The target is 3-isopropylmalate dehydratase, possibly just one domain of it.

Target sequence: MRPMYAVAILFLLAGCSSVPAEKTRAIPAERLLGYQQPVSGGGRLEVHRDYGYLGGGCYVAFLIDRQVAARIGVGEEASFQVPAGEHVVGIGIDTQDDTLCGKGLLNRELRTRIAADGNARFRIVSEASSGFDIRAE

Starting minibinder: EIEFEFNGPLSPQLAVALLAELIEKGEDLKEIKKLIKLFMKHFNKVEKRFLDNVEGDEEKAKKVRAYYKAHKEALKMFEKYVDENQ

A model of the two together, with the target as the first chain:
Amino acid sequence: MRPMYAVAILFLLAGCSSVPAEKTRAIPAERLLGYQQPVSGGGRLEVHRDYGYLGGGCYVAFLIDRQVAARIGVGEEASFQVPAGEHVVGIGIDTQDDTLCGKGLLNRELRTRIAADGNARFRIVSEASSGFDIRAE
Amino acid sequence: EIEFEFNGPLSPQLAVALLAELIEKGEDLKEIKKLIKLFMKHFNKVEKRFLDNVEGDEEKAKKVRAYYKAHKEALKMFEKYVDENQ
């Protein structure tokens, strides 16, 4: 079979959607890398990652203020404690991984403001045409 | 000015498409075979991790296994092509 037939068959599978997990799992403690300590007068950042096949066996780095806060897998969630004020949340390649998961290009960011005793929620999605993104909810 | 629109870790679909492109462009078959072996190891490892993450949901597990089976079969077809043309 010619290589192009294999690619064509696999393109029929490419339409898999990124969907919220109906039942999320907590990120295990060994993959929570920061922002877990109480912050006086602070608030919370919450993140969850959709279920999807694109990169589904790979963790994605979740960053707060450009520091890796967690390595998040499909259908996982966690919360983080931050000072009140402006923050940058983002996603990147899981560079701690020794597989091809640790290679690739991913740098998506968005700004958010957290009130004292407030919270903000974020969703990590994976789209067939453009890849991974992070969205506020 | 050419922008890469896909952002993320290397997906099985992208890996297979890359191999097909390299073959069509006549790239070094020895290097292509190295990539096929690397991608096969990667697919097996990440499939296992993905299955661990959906443990307890057999419907999702079946779809994950089918997805990876299809992409691994594509790698086997590429390997056969490379072996026959060396």

All structures and binding outcomes here are model predictions, not measurements.

## Mutant 1: G8S, P9R, F50S

In the G8S/P9R/F50S variant, predicted recognition of the target is far poorer than in the template (the best design so far, here the starting one). In the template, binder G8 makes a backbone hydrogen bond with target L105, P9 nestles among target C58, I93, C101 and F132, and F50 covers target Y51, Y53, G56, G57 and V74. The mutant cannot be placed reliably. Putting polar groups into these largely nonpolar sites is a plausible cause.

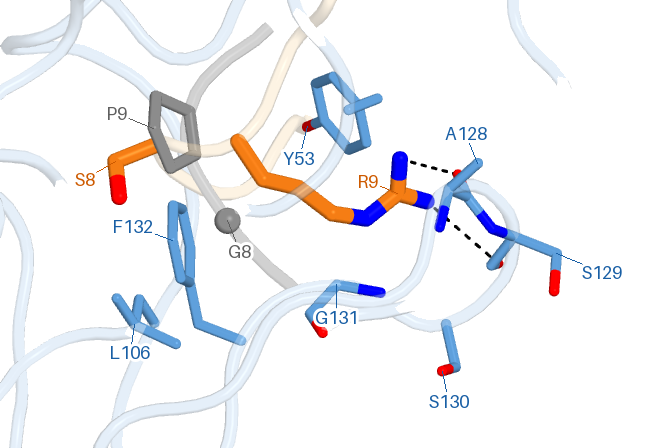
P9R and G8S near target Y53, L106, S130 and F132, with old side chains gray, new ones orange and target residues blue. Dashes in these pictures mark polar contacts in a single prediction; some don't hold up in repeat predictions, and the text doesn't count them.

## Mutant 2: S11W, A20V, H42F

Making S11W, A20V and H42F in the binder weakens predicted binding. W11 lies against target L54 and G55, which serine only grazed, and F42 adds target C58 and T99 to the histidine's L100 and C101. V20 stays at the fringe. The contacts grow, so they don't explain the loss.

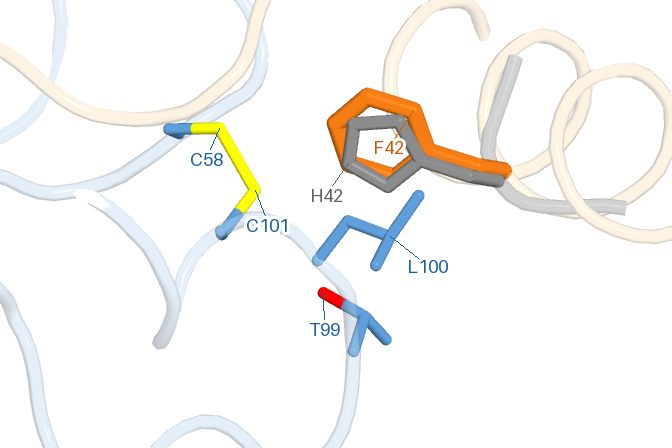
H42F with target C58, T99, L100 and C101.

## Mutant 3: S11L, N53R, H71F

Once S11L, N53R and H71F are introduced, the design is expected to bind more weakly. L11 covers target L54 and G55, and binder position 71 shifts from target L10 to F11. R53 loses the asparagine's hydrogen bond to the target V74 backbone and brings a positive charge close to target R31. Repulsion may contribute, though no edit is isolated.

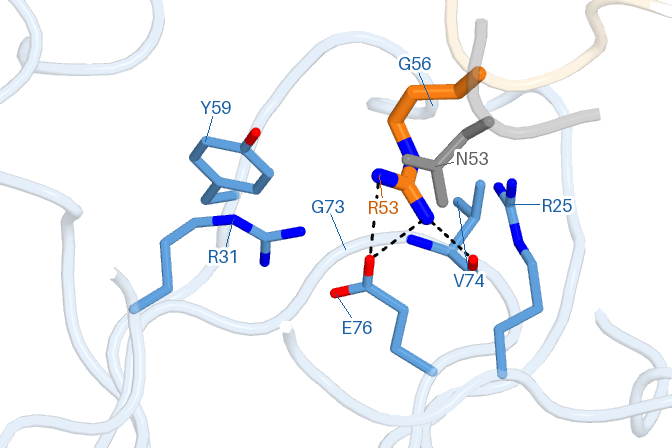
N53R among target R25, R31, G73, V74 and E76.

## Mutant 4: F50E

With F50E alone, modelled recognition is poorer than in the template. Glutamate hydrogen-bonds to the backbone of target G57 but gives up the ring's contacts with target Y51, Y53, G56 and V74. Binder N53 also loses its hydrogen bonds to the target. Glycines leave the backbone exposed, and a flat ring probably covers that surface better than a carboxylate.

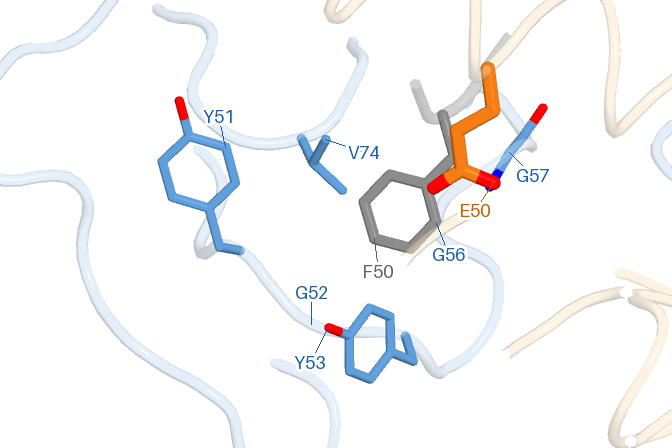
F50E beside target Y51, Y53, G56, G57 and V74.

## Mutant 5: F6E, V16A, K45E

The edits F6E, V16A and K45E leave predicted binding about as it is. Binder position 6 lets go of target L54, S130 and G131, A16 only brushes target V7 and L10, and E45 keeps little of the lysine's contact with target T99. These side chains appear dispensable.

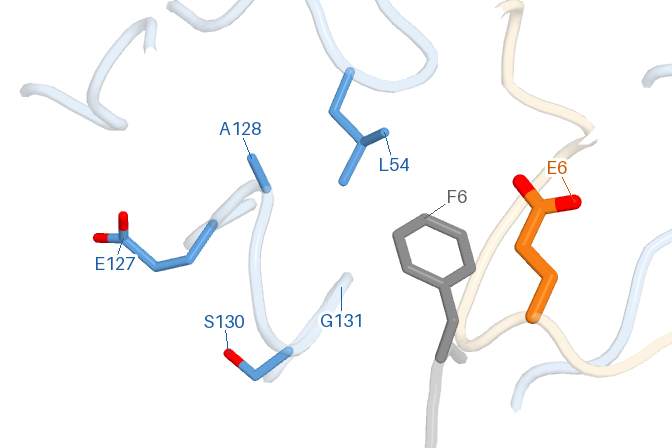
F6E near target L54, S130 and G131.

## Mutant 6: L10W, V16W, K45Q

After L10W, V16W and K45Q, the binder is predicted to be neither tighter nor weaker. Binder W10 keeps target L100 and reaches K103, W16 trades target L10 for V7 and F11, and Q45 still rests on target T99. There seems to be room for large rings, with no net reward.

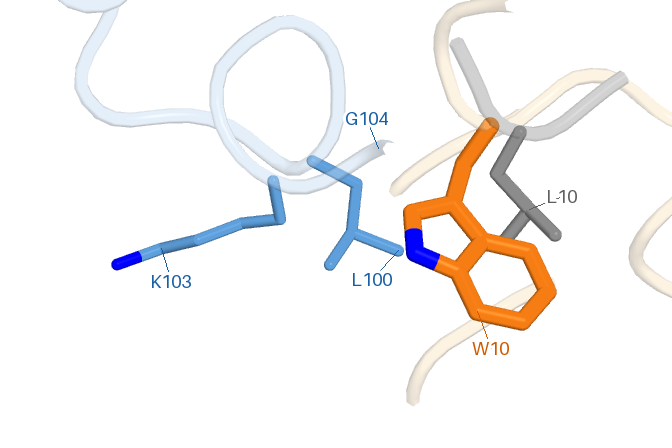
L10W with target L100, K103 and G104.

## Mutant 7: N7D

In the N7D variant, computed recognition improves over the template. Binder N7 made backbone hydrogen bonds with target S130 and F132, whereas D7 merely skims target L105. Neighbouring binder F6 leaves target G131 for K103 and G104 and gains a backbone hydrogen bond with target L105. The benefit may therefore come from reseating the loop. N7D is carried forward.

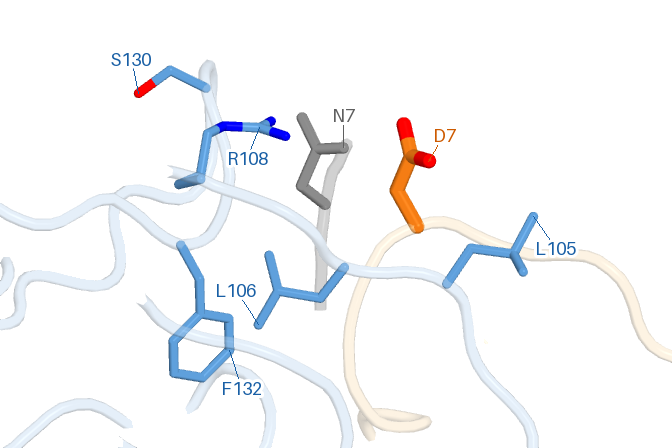
N7D near target L105, R108, S130 and F132.

## Mutant 8: I23T, V46A, A70L

Placing I23T, V46A and A70L in the binder leaves modelled binding roughly unchanged. T23 loses the isoleucine's contact with target P3, and L70 lacks even the alanine's slight contact with target L10 and L13. A46 meets target G57 as valine did, so a methyl group seems sufficient there.

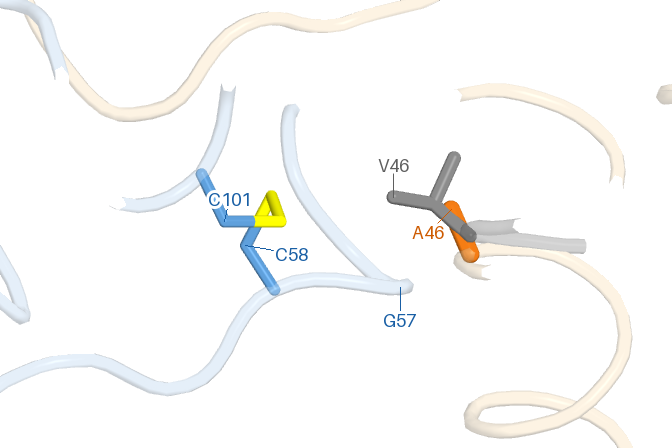
V46A beside target G57, C58 and C101.

## Mutant 9: L10F, F39L, K63H

Once L10F, F39L and K63H are in, the design becomes a weaker binder in the prediction. Binder F10 retains target L100, but L39 hardly reaches that residue, which F39 covered. H63, like the lysine, only grazes target Y53. Since tryptophan was tolerated at position 10, thinner packing from position 39 is a reasonable but unproven suspect.

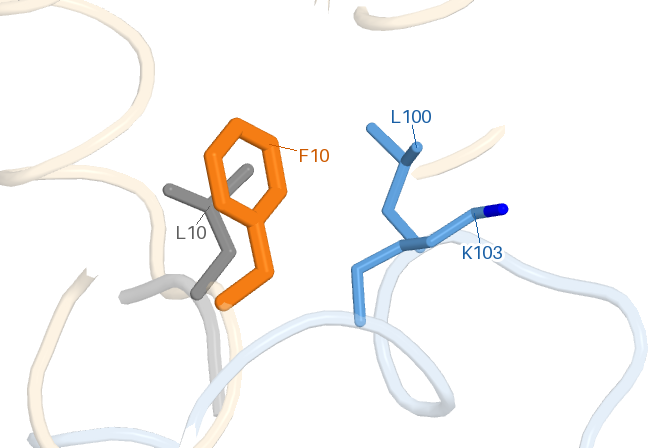
L10F with target L100 and K103.

## Mutant 10: L10P, N53L, D57E

In the L10P/N53L/D57E variant, predicted recognition is better than in the template. P10 keeps the contact with target L100 and, following binder P9, may stiffen the loop. L53 exchanges hydrogen bonds to target V74 and E76 for packing against target G73, V74 and E76. E57, a methylene longer than the aspartate that had no stable contact, hydrogen-bonds to target Y51. The credit cannot be divided, and all three edits join the template.

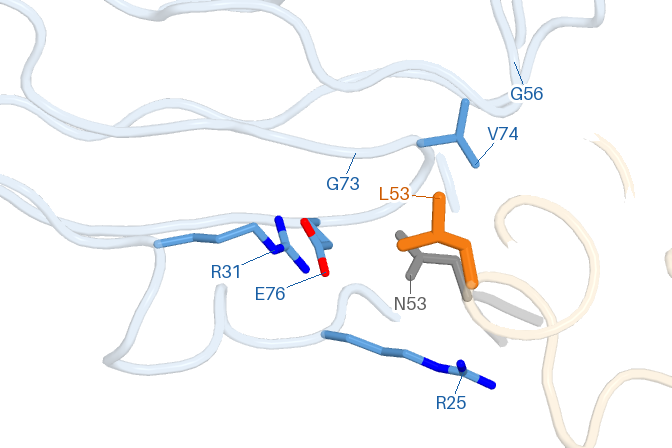
N53L among target R25, R31, G73, V74 and E76.

## Mutant 11: R49Y

R49Y in the binder greatly weakens predicted binding. The arginine lies along target Y59 and forms a salt bridge with target D97; with tyrosine, the model finds no dependable binding arrangement. Tyrosine cannot supply the positive charge, which suggests that this ion pair anchors the binder's second helix.

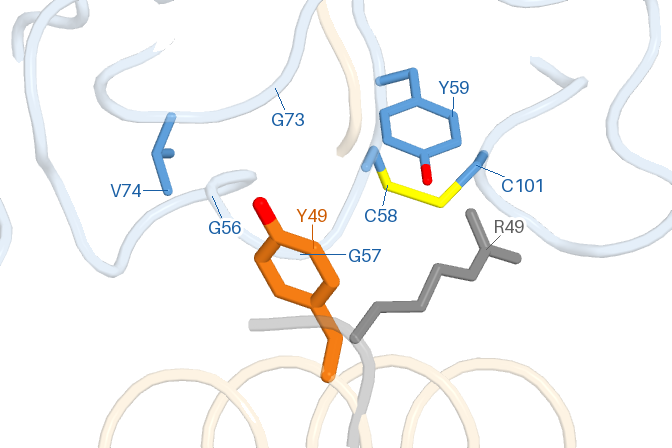
R49Y near target G57, C58, Y59 and V74.

## Mutant 12: V16F, I23Y, V64W

With V16F, I23Y and V64W introduced, the design is expected to be a much weaker binder. F16 adds target A6 and V7 to the valine's L10, and Y23 stays on target P3. W64 presses against target Y51 and Y53, where valine only skimmed Y53. Meanwhile, binder F50 loses target Y53, and binder E55 loses its backbone hydrogen bond to target R25. The tryptophan may be crowding out useful contacts, though the other edits could share the blame.

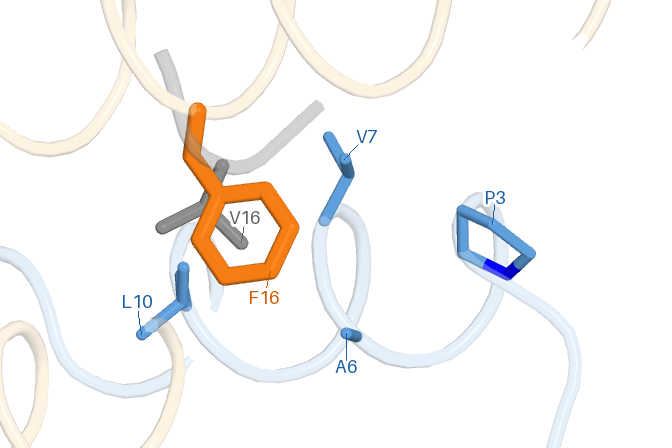
V16F beside target P3, A6, V7 and L10.

## Mutant 13: P12N, A20V, Y68R

In the P12N/A20V/Y68R variant, modelled recognition falls below the template's. Binder position 12 has no lasting contact either way, V20 brushes target M4 instead of P3 and V7, and R68 drops a faint contact with target G57. Such marginal changes don't explain the result. Both mutants carrying A20V fare worse, but neither isolates it.

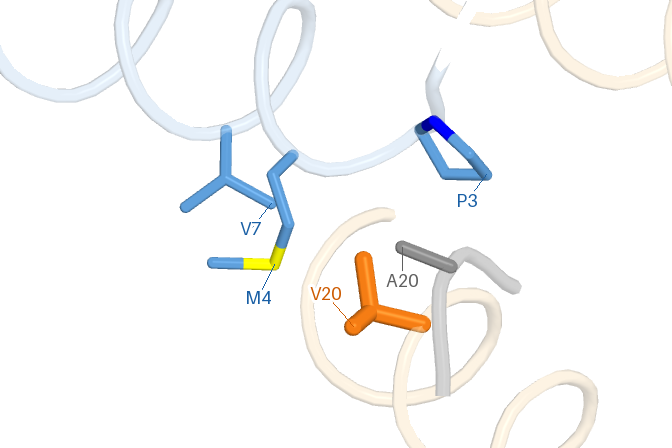
A20V near target P3, M4 and V7.

## Mutant 14: V54I

The V54I edit leaves computed binding essentially as it is. Isoleucine sits against target Y51 just as valine does, and binder V64 gains contact with target Y53. Either branched side chain apparently suits this spot.

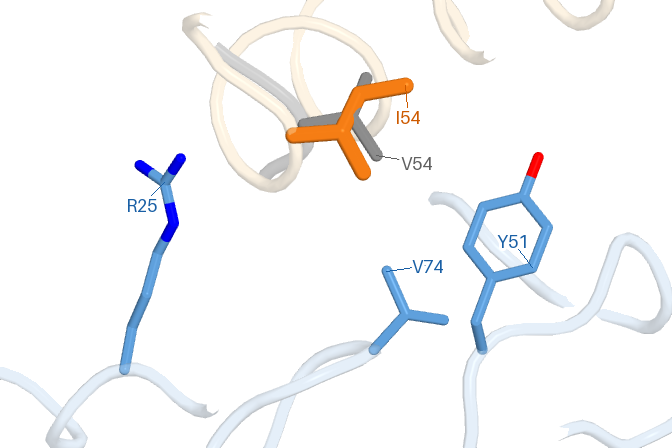
V54I with target R25, Y51 and V74.

## Mutant 15: F6Y, V16M, K45Y

Once F6Y, V16M and K45Y are introduced, predicted binding is neither tighter nor weaker. Y6 swaps the backbone hydrogen bond with target L105 for contact with target L54 and G131, and binder D7 gains a salt bridge with target R108. M16 moves from target L10 to V7, while Y45 keeps target T99 and hydrogen-bonds to target D97. The gains may simply offset the losses.

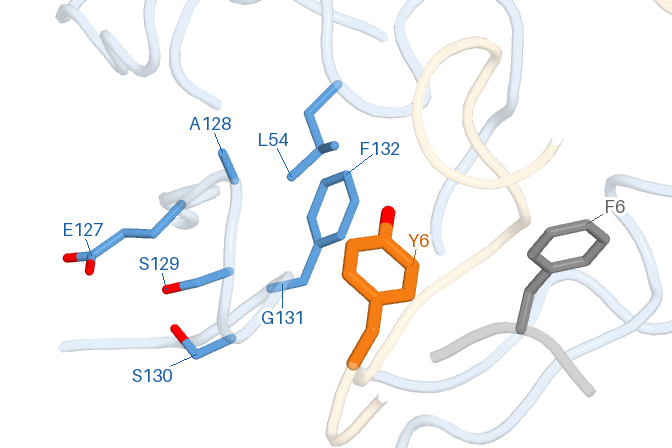
F6Y near target L54, S130, G131 and F132, with the old binder laid onto the new pose.

## Mutant 16: F50L, A74F, M77Q

In the F50L/A74F/M77Q variant, recognition is predicted to be poorer than in the template. Of the phenylalanine's partners, target Y53, G56, G57 and V74, L50 keeps only G56. Binder F74 reaches target A6 and L10 more fully than alanine, and Q77 remains peripheral. Together with F50E, this suggests that position 50 needs the ring's breadth as well as hydrophobicity.

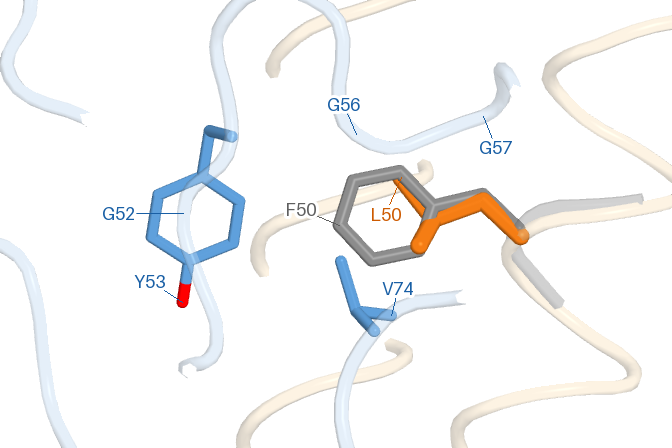
F50L beside target Y53, G56, G57 and V74.

## Mutant 17: K60I

K60I in the binder leaves predicted binding about the same. Both side chains lean on target Y51, so lysine probably contributes through its hydrocarbon stem more than its charge.

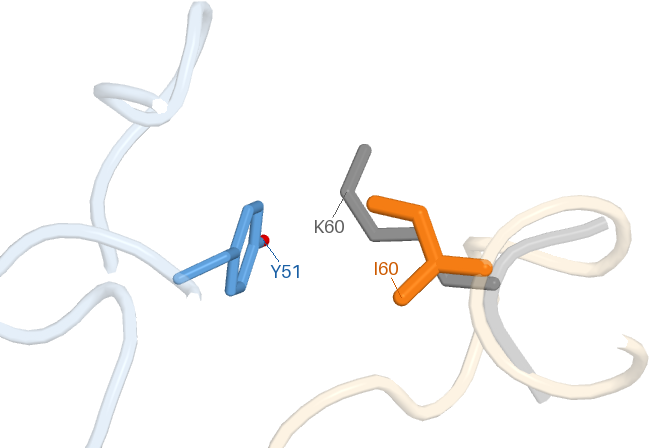
K60I with target Y51.

## What the predictions favor

The best design is mutant 10, which carries N7D, L10P, N53L and D57E and is predicted to bind far better than the start.

Final sequence: EIEFEFDGPPSPQLAVALLAELIEKGEDLKEIKKLIKLFMKHFNKVEKRFLDLVEGEEEKAKKVRAYYKAHKEALKMFEKYVDENQ

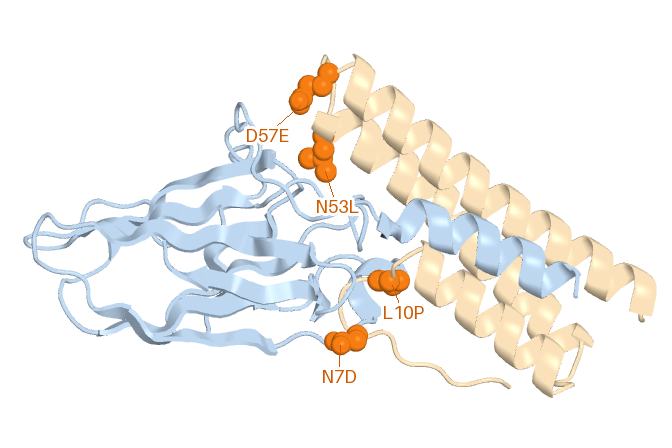
The final complex, with the target pale blue, the binder pale orange and side chains that differ from the start as orange spheres.

The clearest preferences are in the binder's second helix: arginine at 49 to pair with target D97, and phenylalanine at 50 to cover target Y53, G56, G57 and V74. Nearby, the predictions favor L53 against target V74 and E57 bonding to target Y51, though only as a package with P10.

In the binder's early loop, they favor aspartate at 7. The best design also keeps backbone bonds from F6 and G8 to target L105, P9 against target C58, I93 and F132, and P10, L38, F39 and H42 around target L100. Binder positions 6, 16 and 45 tolerate varied side chains, while 54 and 60 seem to need only some hydrocarbon against target Y51.

Avoid replacing binder R49 or F50, and be wary of positive charge near target R31 or extra bulk beside target Y51 and Y53. Larger side chains that add contacts often bring no predicted gain.